Researcher: The site centres on a leucine in a loop, surrounded by side chains from both antibody chains. The target is a type IV toxin-antitoxin system AbiEi family antitoxin from Vibrio, possibly just one domain of it, and the binder is an antibody Fv, numbered sequentially along each chain.

The target sequence is: HQVTTYPPVDNWEDILLQPGDVWGGEVAATQLTKYNHPHEILLFSRHQPVKYSIGHKELPPLKVIKPFWRESLKIAKPALVLLTMAELLLSKDARNREVAYLINDKYGEFNTLPL

The starting binder is: VH: QVQLVQSGAEVKKPGASVKVSCKASGYIITSYHLSWVRQAPGQGLEWMGVILKGGSTIYAQKLQGRVTMTTDTSTSTAYMELRSLRSDDTAVYYCARAPRQIMDVWGQGTTVTVSS VL: DIQMTQSPSSLSASVGDRVTITCRASEDVFDKLSWYQQKPGKAPKLLIYAADNLETGVPSRFSGSGSGTDFTLTISSLQPEDFATYYCQQYYTGYTFGQGTKLEIK

A model of the two together, with the target as the first chain:
Amino acid sequence: HQVTTYPPVDNWEDILLQPGDVWGGEVAATQLTKYNHPHEILLFSRHQPVKYSIGHKELPPLKVIKPFWRESLKIAKPALVLLTMAELLLSKDARNREVAYLINDKYGEFNTLPL
Amino acid sequence: QVQLVQSGAEVKKPGASVKVSCKASGYIITSYHLSWVRQAPGQGLEWMGVILKGGSTIYAQKLQGRVTMTTDTSTSTAYMELRSLRSDDTAVYYCARAPRQIMDVWGQGTTVTVSS
Amino acid sequence: DIQMTQSPSSLSASVGDRVTITCRASEDVFDKLSWYQQKPGKAPKLLIYAADNLETGVPSRFSGSGSGTDFTLTISSLQPEDFATYYCQQYYTGYTFGQGTKLEIK
């Protein structure tokens, strides 16, 4: 699916989520575990971009992906946990693999979710 | 040292507009988001919208189309204009500095009364 | 969008009491919850952010806990200056406040 890349944001925590927005990847992982500072800023959004203060060029860019799920569907926490773990495990970053294990340990009850 | 000082009380008729000012001192006004919150008499707090430190605005859906929030950097002053006033817009209006959407410094409030 | 429900709506307590106020979100807001104190005729004052972080200058008798949908503000030993109305606010999306809890002298 198409990824739109925007200039780095001064502080990703200043980004206001609009209805239907969901954090992805390392940012979602940070919200679930408070473990790490994200090196990738990934947002699932159907909204037009809002201009934020441009951050230092060494900060990661803001990547926006249109959600692959239907607009009427509100993604539930168990699904968000599974999606985030999958995103982390698909990365080639050993640190992300460790965070995926932390998420699995913290939210282990979701491992029994039906197919 | 960080302060937000708001303009004085206003009395308006239904259908008019009001523009409340919020002057910042002790920090650079464009370095933080700035939110507006109102409180009707005897009621709780209602978020109205935010001016992002990048200059974009996001408004509460209820107020979309009736509210405009702006910043004048030369005077370190933010403004909130509410148009087409109704009696249920009677409230105290607050501005608040909102780093990461946490409102850590508040103005003293501006009472706006809308009556016929 | 996300509704915040505080309990109780009001309560009476004596100086020295331990007071607990709860806040429930209609949807998961993670730790994106703040608590404010408001005295009559005054602007709100930030007490707690990120569910359990005490704002600078706020007395240590205030504490916050919780995550997800259920949050608690605790005052360990009530002081005369703590009689006020307390609001929670989620700042995950839509930035809604709870309806408030009025704390009065018994």

Modeller: That residue is target Leu16, with the acidic Glu13 and Asp14 on a helix just before it. Elsewhere the target presents Lys34, Lys74 and Lys77 to the light chain. All structures and outcomes here come from computation, not experiment.

Researcher: Is heavy-chain Gly54Pro/light-chain Asp28Ala harmful or helpful?

Modeller: Harmful, the prediction says. In CDR-H2, proline rests against target Lys51 and Tyr52, which glycine only grazes. In CDR-L1, however, alanine gives up the salt bridge from Asp28 to target Lys77, and heavy-chain Gln101 also loses its hydrogen bond to the target's Glu13 backbone. The added packing seems not to cover these losses, so the starting design remains the running best.

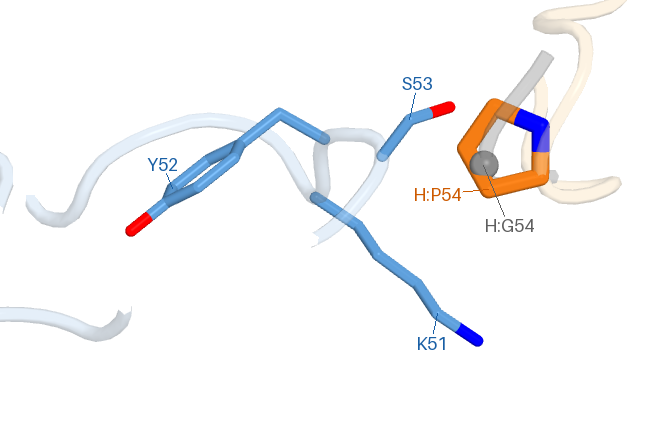
Heavy-chain Gly54Pro beside target Lys51, Tyr52 and Ser53, with the old side chain gray, the new one orange and target residues blue. Only one of the repeated predictions is pictured each time, with dashes for its possible hydrogen bonds; the text follows the consensus of the predictions, so the two can differ.

Researcher: I wonder if you could help me understand the effect of heavy-chain Arg100Glu/light-chain Asp31Asn on how well the binder recognises the target.

Modeller: Predicted recognition suffers. Arg100, in CDR-H3, forms a salt bridge with target Glu13. Glutamate keeps the backbone hydrogen bond to target Asp14 but puts a negative charge beside Glu13, which probably repels it. In CDR-L1, Asn31 also lets go of target Lys34, so either substitution could contribute.

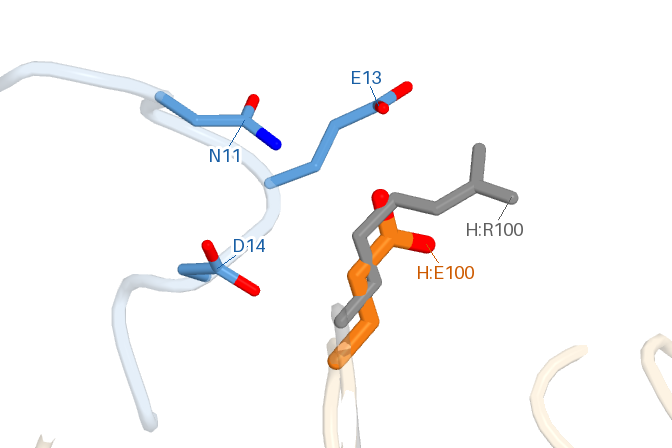
Heavy-chain Arg100Glu with target Asn11, Glu13 and Asp14.

Researcher: Would the light-chain Glu27Tyr/Phe30Leu variant bind the target weaker than the running best, or stronger?

Modeller: Weaker, most likely. Both positions lie in CDR-L1. Tyrosine trades the salt bridge between Glu27 and target Lys74 for packing against Lys77. Phe30 spreads its ring over target Gln31, Leu32 and Leu80, whereas the smaller leucine reaches only Gln31, leaving that hydrophobic helical surface less covered.

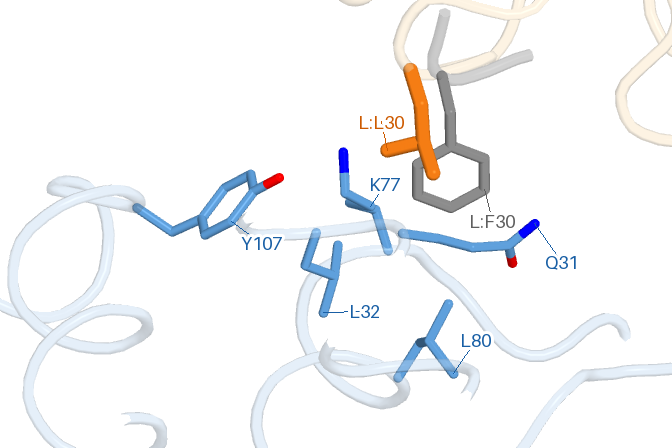
Light-chain Phe30Leu with target Gln31, Leu32, Lys77, Leu80 and Tyr107.

Researcher: Does heavy-chain Pro99Asp/Arg100Phe help or harm?

Modeller: It is predicted to do great harm, and the complex can no longer be modelled reliably. In the running best, Pro99 lies at the edge of target Asp14 while Arg100 pairs with Glu13. Adding an acid and removing a positive charge plausibly clashes with this acidic patch, though there are no dependable new contacts to confirm that.

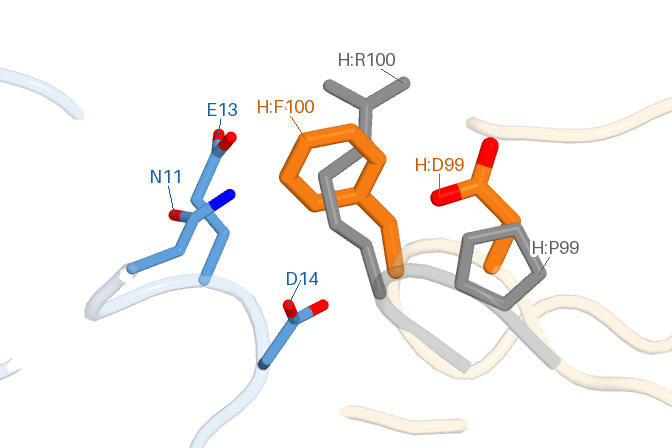
Heavy-chain Pro99Asp/Arg100Phe near target Asn11, Glu13 and Asp14.

Researcher: How does heavy-chain Arg100Pro/light-chain Tyr92Phe affect recognition?

Modeller: Recognition declines in the prediction. Proline lies against target Glu13 and Asp14, but has neither a charge for the salt bridge nor an amide hydrogen to donate, and the backbone hydrogen bond to Asp14 disappears. Heavy-chain Val50 and Leu52 also slip off target Leu16. In CDR-L3, Phe92 meets target Leu17 just as tyrosine does, so I suspect the proline more.

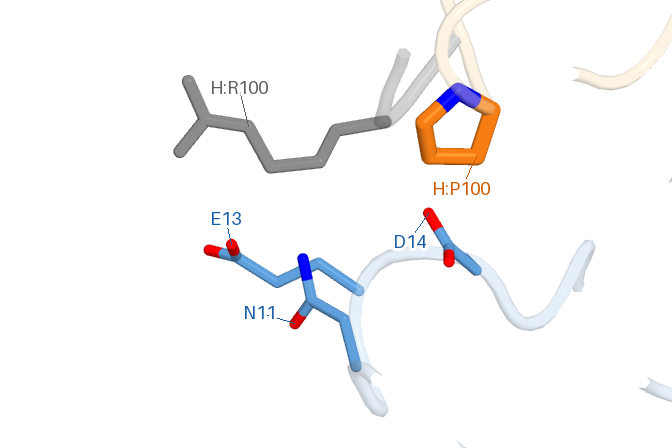
Heavy-chain Arg100Pro with target Asn11, Glu13 and Asp14.

Researcher: Would light-chain Lys32Arg/Tyr95Phe bind weaker or stronger than the running best?

Modeller: Stronger, most likely. Lys32, in CDR-L1, only brushes target Gln31, whereas arginine, with its longer reach and broad charged tip, forms a salt bridge with Glu13. In CDR-L3, Phe95 keeps tyrosine's contact with target Leu16 without the hydroxyl. Light-chain Ala50 and Tyr92 gain hydrogen bonds to target Lys34 and Trp23, while Thr93 loses its bond to Leu17. The salt bridge is an attractive explanation, but the substitutions are not separated. Both carry forward in the new running best.

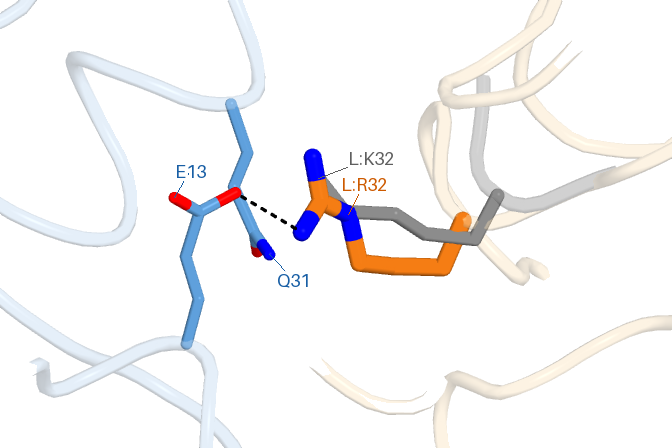
Light-chain Lys32Arg with target Glu13 and Gln31.

Researcher: Is heavy-chain Gln101Tyr/light-chain Glu27Gln harmful or helpful?

Modeller: Very harmful, by the computed result. Gln101, in CDR-H3, hydrogen-bonds to the target backbone at Glu13 and Ile15 and lies against Leu16. The bulkier tyrosine engages Asp14 instead, and heavy-chain His33 and Leu52 lose contacts too, suggesting that the centre of the interface is disturbed. Meanwhile, neutral Gln27 cannot keep the salt bridge to target Lys74.

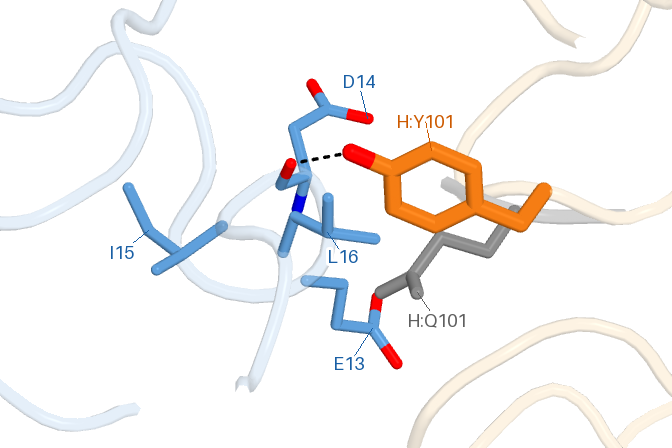
Heavy-chain Gln101Tyr with target Glu13, Asp14, Ile15 and Leu16.

Researcher: What does heavy-chain Lys53Pro/light-chain Thr93Ile do to recognition of the target?

Modeller: Predicted recognition improves. In CDR-L3, Thr93 rests on target Gln18 alone, while the larger, nonpolar isoleucine spans Leu17, Gln18 and Pro19. In CDR-H2, proline surrenders the salt bridges from Lys53 to target Asp10 and Asp14, although heavy-chain His33 now reaches Leu16 and Arg100 reaches Asn11. Better coverage of the target loop may outweigh the lost charge pairs, but I cannot tell whether proline helps or is merely tolerated. Both substitutions join the running best.

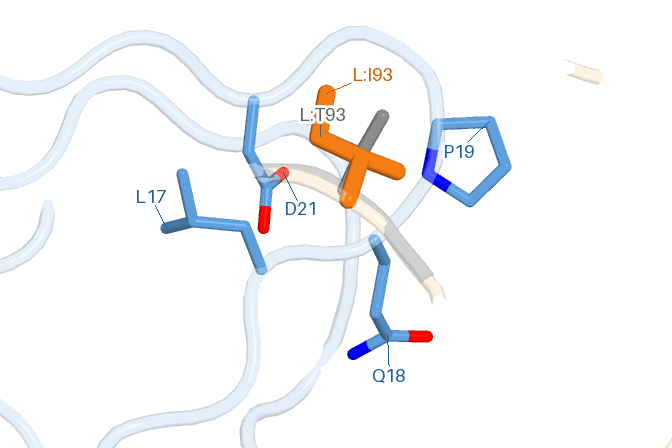
Light-chain Thr93Ile with target Leu17, Gln18, Pro19 and Asp21.

Researcher: Would the light-chain Ile93Asp/Phe95Ile variant bind weaker or stronger?

Modeller: Much weaker, most likely, and no trustworthy binding arrangement emerges. Aspartate would put a charge where Ile93 covers target Leu17 through Pro19, close to the acidic Asp21. Isoleucine at 95 would remove the aromatic ring from target Leu16. Both are plausible costs, inferred from the old contacts only.

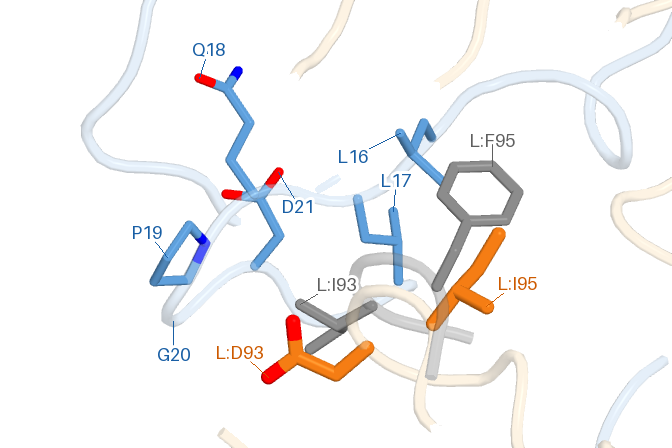
Light-chain Ile93Asp/Phe95Ile beside the target stretch from Leu16 to Asp21.

Researcher: Is light-chain Phe30Thr/Ile93Asp helpful or harmful?

Modeller: Severely harmful, the modelling suggests, again without a credible complex. Threonine is probably too small to replace the Phe30 ring against target Gln31 and Leu80. Asp93 is common to this design and the previous one, which casts suspicion on a charge there, although it never appears alone.

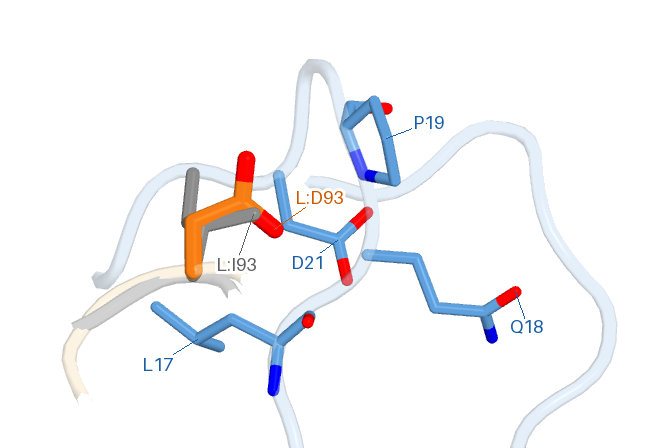
Light-chain Ile93Asp, laid onto the earlier design's pose, with target Leu17, Gln18, Pro19 and Asp21.

Researcher: Could you explain the effect of light-chain Asp31Gln/Tyr92Gly on recognition?

Modeller: Predicted recognition suffers badly. In the running best, Asp31 has a salt bridge with target Lys34, and glutamine keeps the contact without the charge pairing. Glycine removes the ring that covers target Leu17 and may also loosen CDR-L3. Even in CDR-H2, heavy-chain Leu52 and Ser56 lose their packing against target Tyr52 and hydrogen bond to Lys51, respectively, hinting at a wider shift.

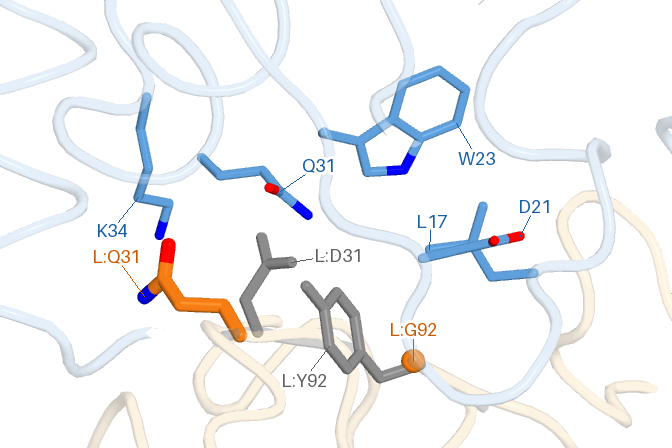
Light-chain Asp31Gln/Tyr92Gly with target Leu17, Asp21, Trp23, Gln31 and Lys34.

Researcher: Would heavy-chain Arg100His/light-chain Ile93Val bind weaker than the running best, or stronger?

Modeller: Weaker, according to the prediction, and the contacts do not explain it. Histidine keeps arginine's contacts with target Asn11, Glu13 and Asp14 and even adds hydrogen bonds, while valine touches the same residues as isoleucine. Arg100 has no salt bridge to Glu13 in this running best, but its charge may still suit the acidic surroundings better than a mostly neutral histidine.

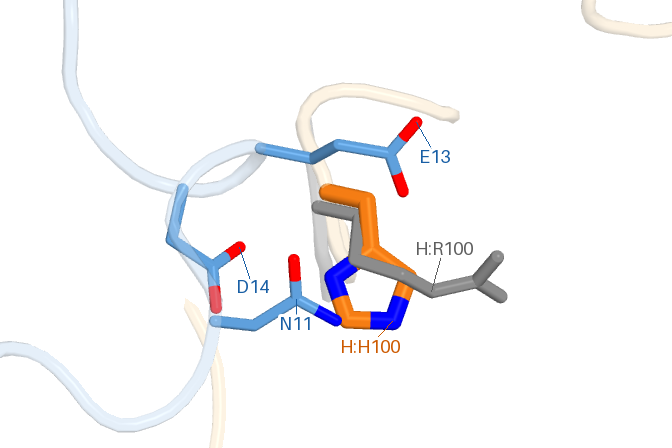
Heavy-chain Arg100His with target Asn11, Glu13 and Asp14.

Researcher: Is heavy-chain Ser56Asp/Ile58Arg harmful or helpful?

Modeller: Neither, apparently, as the predictions are about level. In CDR-H2, aspartate preserves serine's hydrogen bond to the target's Lys51 backbone and adds contact with target Val50. Arginine also keeps Ile58's contact with that valine, but leaves target Leu16. These positions may be tolerant, or a gain may cancel a loss. The running best stays as it is.

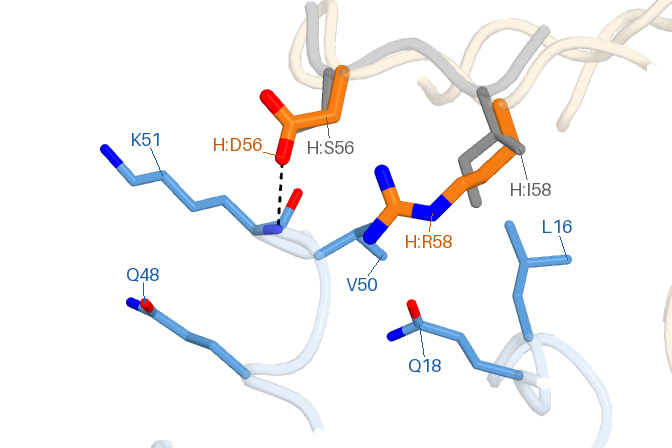
Heavy-chain Ser56Asp/Ile58Arg with target Leu16, Gln18, Gln48, Val50 and Lys51.

Researcher: How well does the binder recognise the target with light-chain Glu27Gln/Asp28Met?

Modeller: Less well, in the prediction. The salt bridges to target Lys74 and Lys77 both vanish. Methionine settles against Lys77 and Leu80, and light-chain Phe30 makes broader contact, yet the design still falls behind. I infer that these lysines are better met by acids than by extra nonpolar surface.

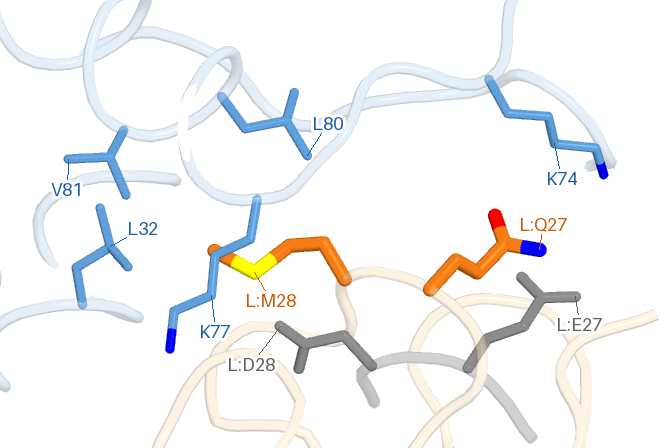
Light-chain Glu27Gln/Asp28Met with target Leu32, Lys74, Lys77, Leu80 and Val81.

Researcher: Would the heavy-chain Gln101Leu/light-chain Ile93Val variant bind weaker or stronger?

Modeller: Weaker, most likely. Leucine lies against target Asp14 and Leu16, but its side chain cannot supply glutamine's hydrogen bonds to the Glu13 and Ile15 backbone. Tyrosine loses those bonds too, so the amide seems to matter. Val93 again retains isoleucine's partners, although it occurs in both this design and the His100 one, and a cost from its smaller size remains possible.

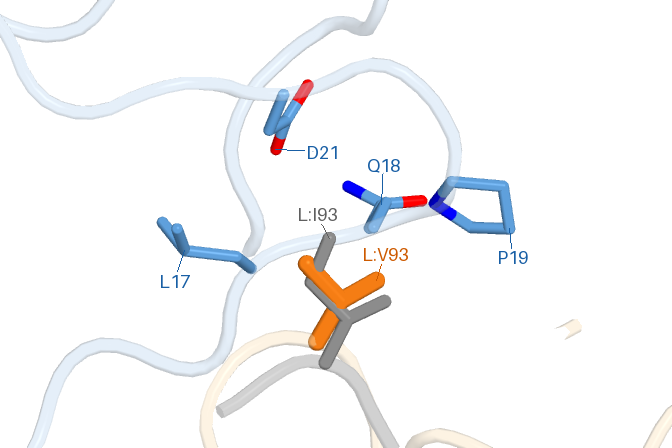
Light-chain Ile93Val with target Leu17, Gln18, Pro19 and Asp21.

Researcher: Does heavy-chain Arg100Tyr/light-chain Phe30Thr harm or help?

Modeller: The predicted harm is large, and the binder's placement becomes too uncertain to read contacts from. Tyrosine removes the positive charge beside target Asn11 and Glu13, while threonine removes the ring from Gln31 and Leu80. Every design that alters either position fares worse, though always with another substitution alongside.

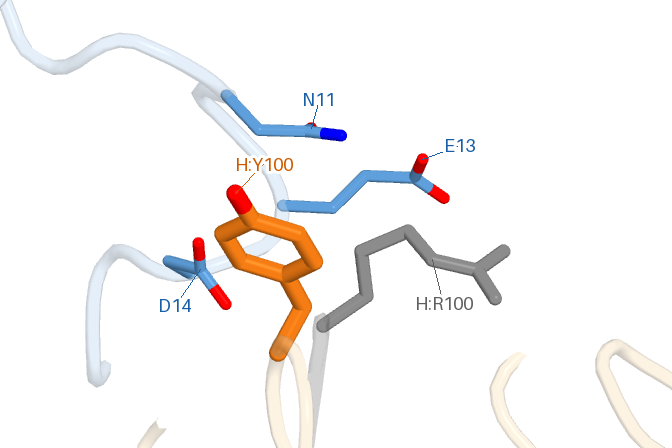
Heavy-chain Arg100Tyr, laid onto the earlier design's pose, with target Asn11, Glu13 and Asp14.

Researcher: Which design is best overall?

Modeller: The one carrying heavy-chain Lys53Pro and light-chain Lys32Arg/Thr93Ile/Tyr95Phe. It is predicted to bind far better than the starting design, with a confidently modelled interface.

Its sequence is: VH: QVQLVQSGAEVKKPGASVKVSCKASGYIITSYHLSWVRQAPGQGLEWMGVILPGGSTIYAQKLQGRVTMTTDTSTSTAYMELRSLRSDDTAVYYCARAPRQIMDVWGQGTTVTVSS VL: DIQMTQSPSSLSASVGDRVTITCRASEDVFDRLSWYQQKPGKAPKLLIYAADNLETGVPSRFSGSGSGTDFTLTISSLQPEDFATYYCQQYYIGFTFGQGTKLEIK

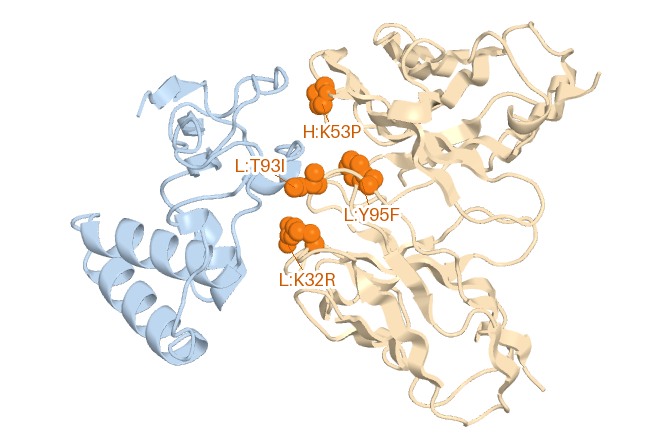
The whole final complex, with the target pale blue, the binder pale orange and side chains that differ from the start as orange spheres.

Researcher: What does this target want from a binder?

Modeller: The predictions favor nonpolar cover over the target loop from Leu16 to Pro19. Heavy-chain His33, Leu52 and Ile58 and light-chain Phe95 surround Leu16, while light-chain Tyr92 and Ile93 continue along the loop. Light-chain Phe30 supplies a ring for the helical surface at target Gln31 and Leu80.

Around that cover, they favor matched charges: arginines at heavy-chain 100 and light-chain 32 near target Glu13, and acids at light-chain 27, 28 and 31 facing target Lys74, Lys77 and Lys34. Glutamine at heavy-chain 101 suits the exposed target backbone. CDR-H2 looks more forgiving at heavy-chain 53, 56 and 58.

Because the substitutions come in pairs, each preference is an inference. The predictions argue against acids at heavy-chain 99 and 100 or light-chain 93, against replacing heavy-chain Arg100 or Gln101, against neutralising the CDR-L1 acids, and against losing the aromatic rings at light-chain 30, 92 and 95.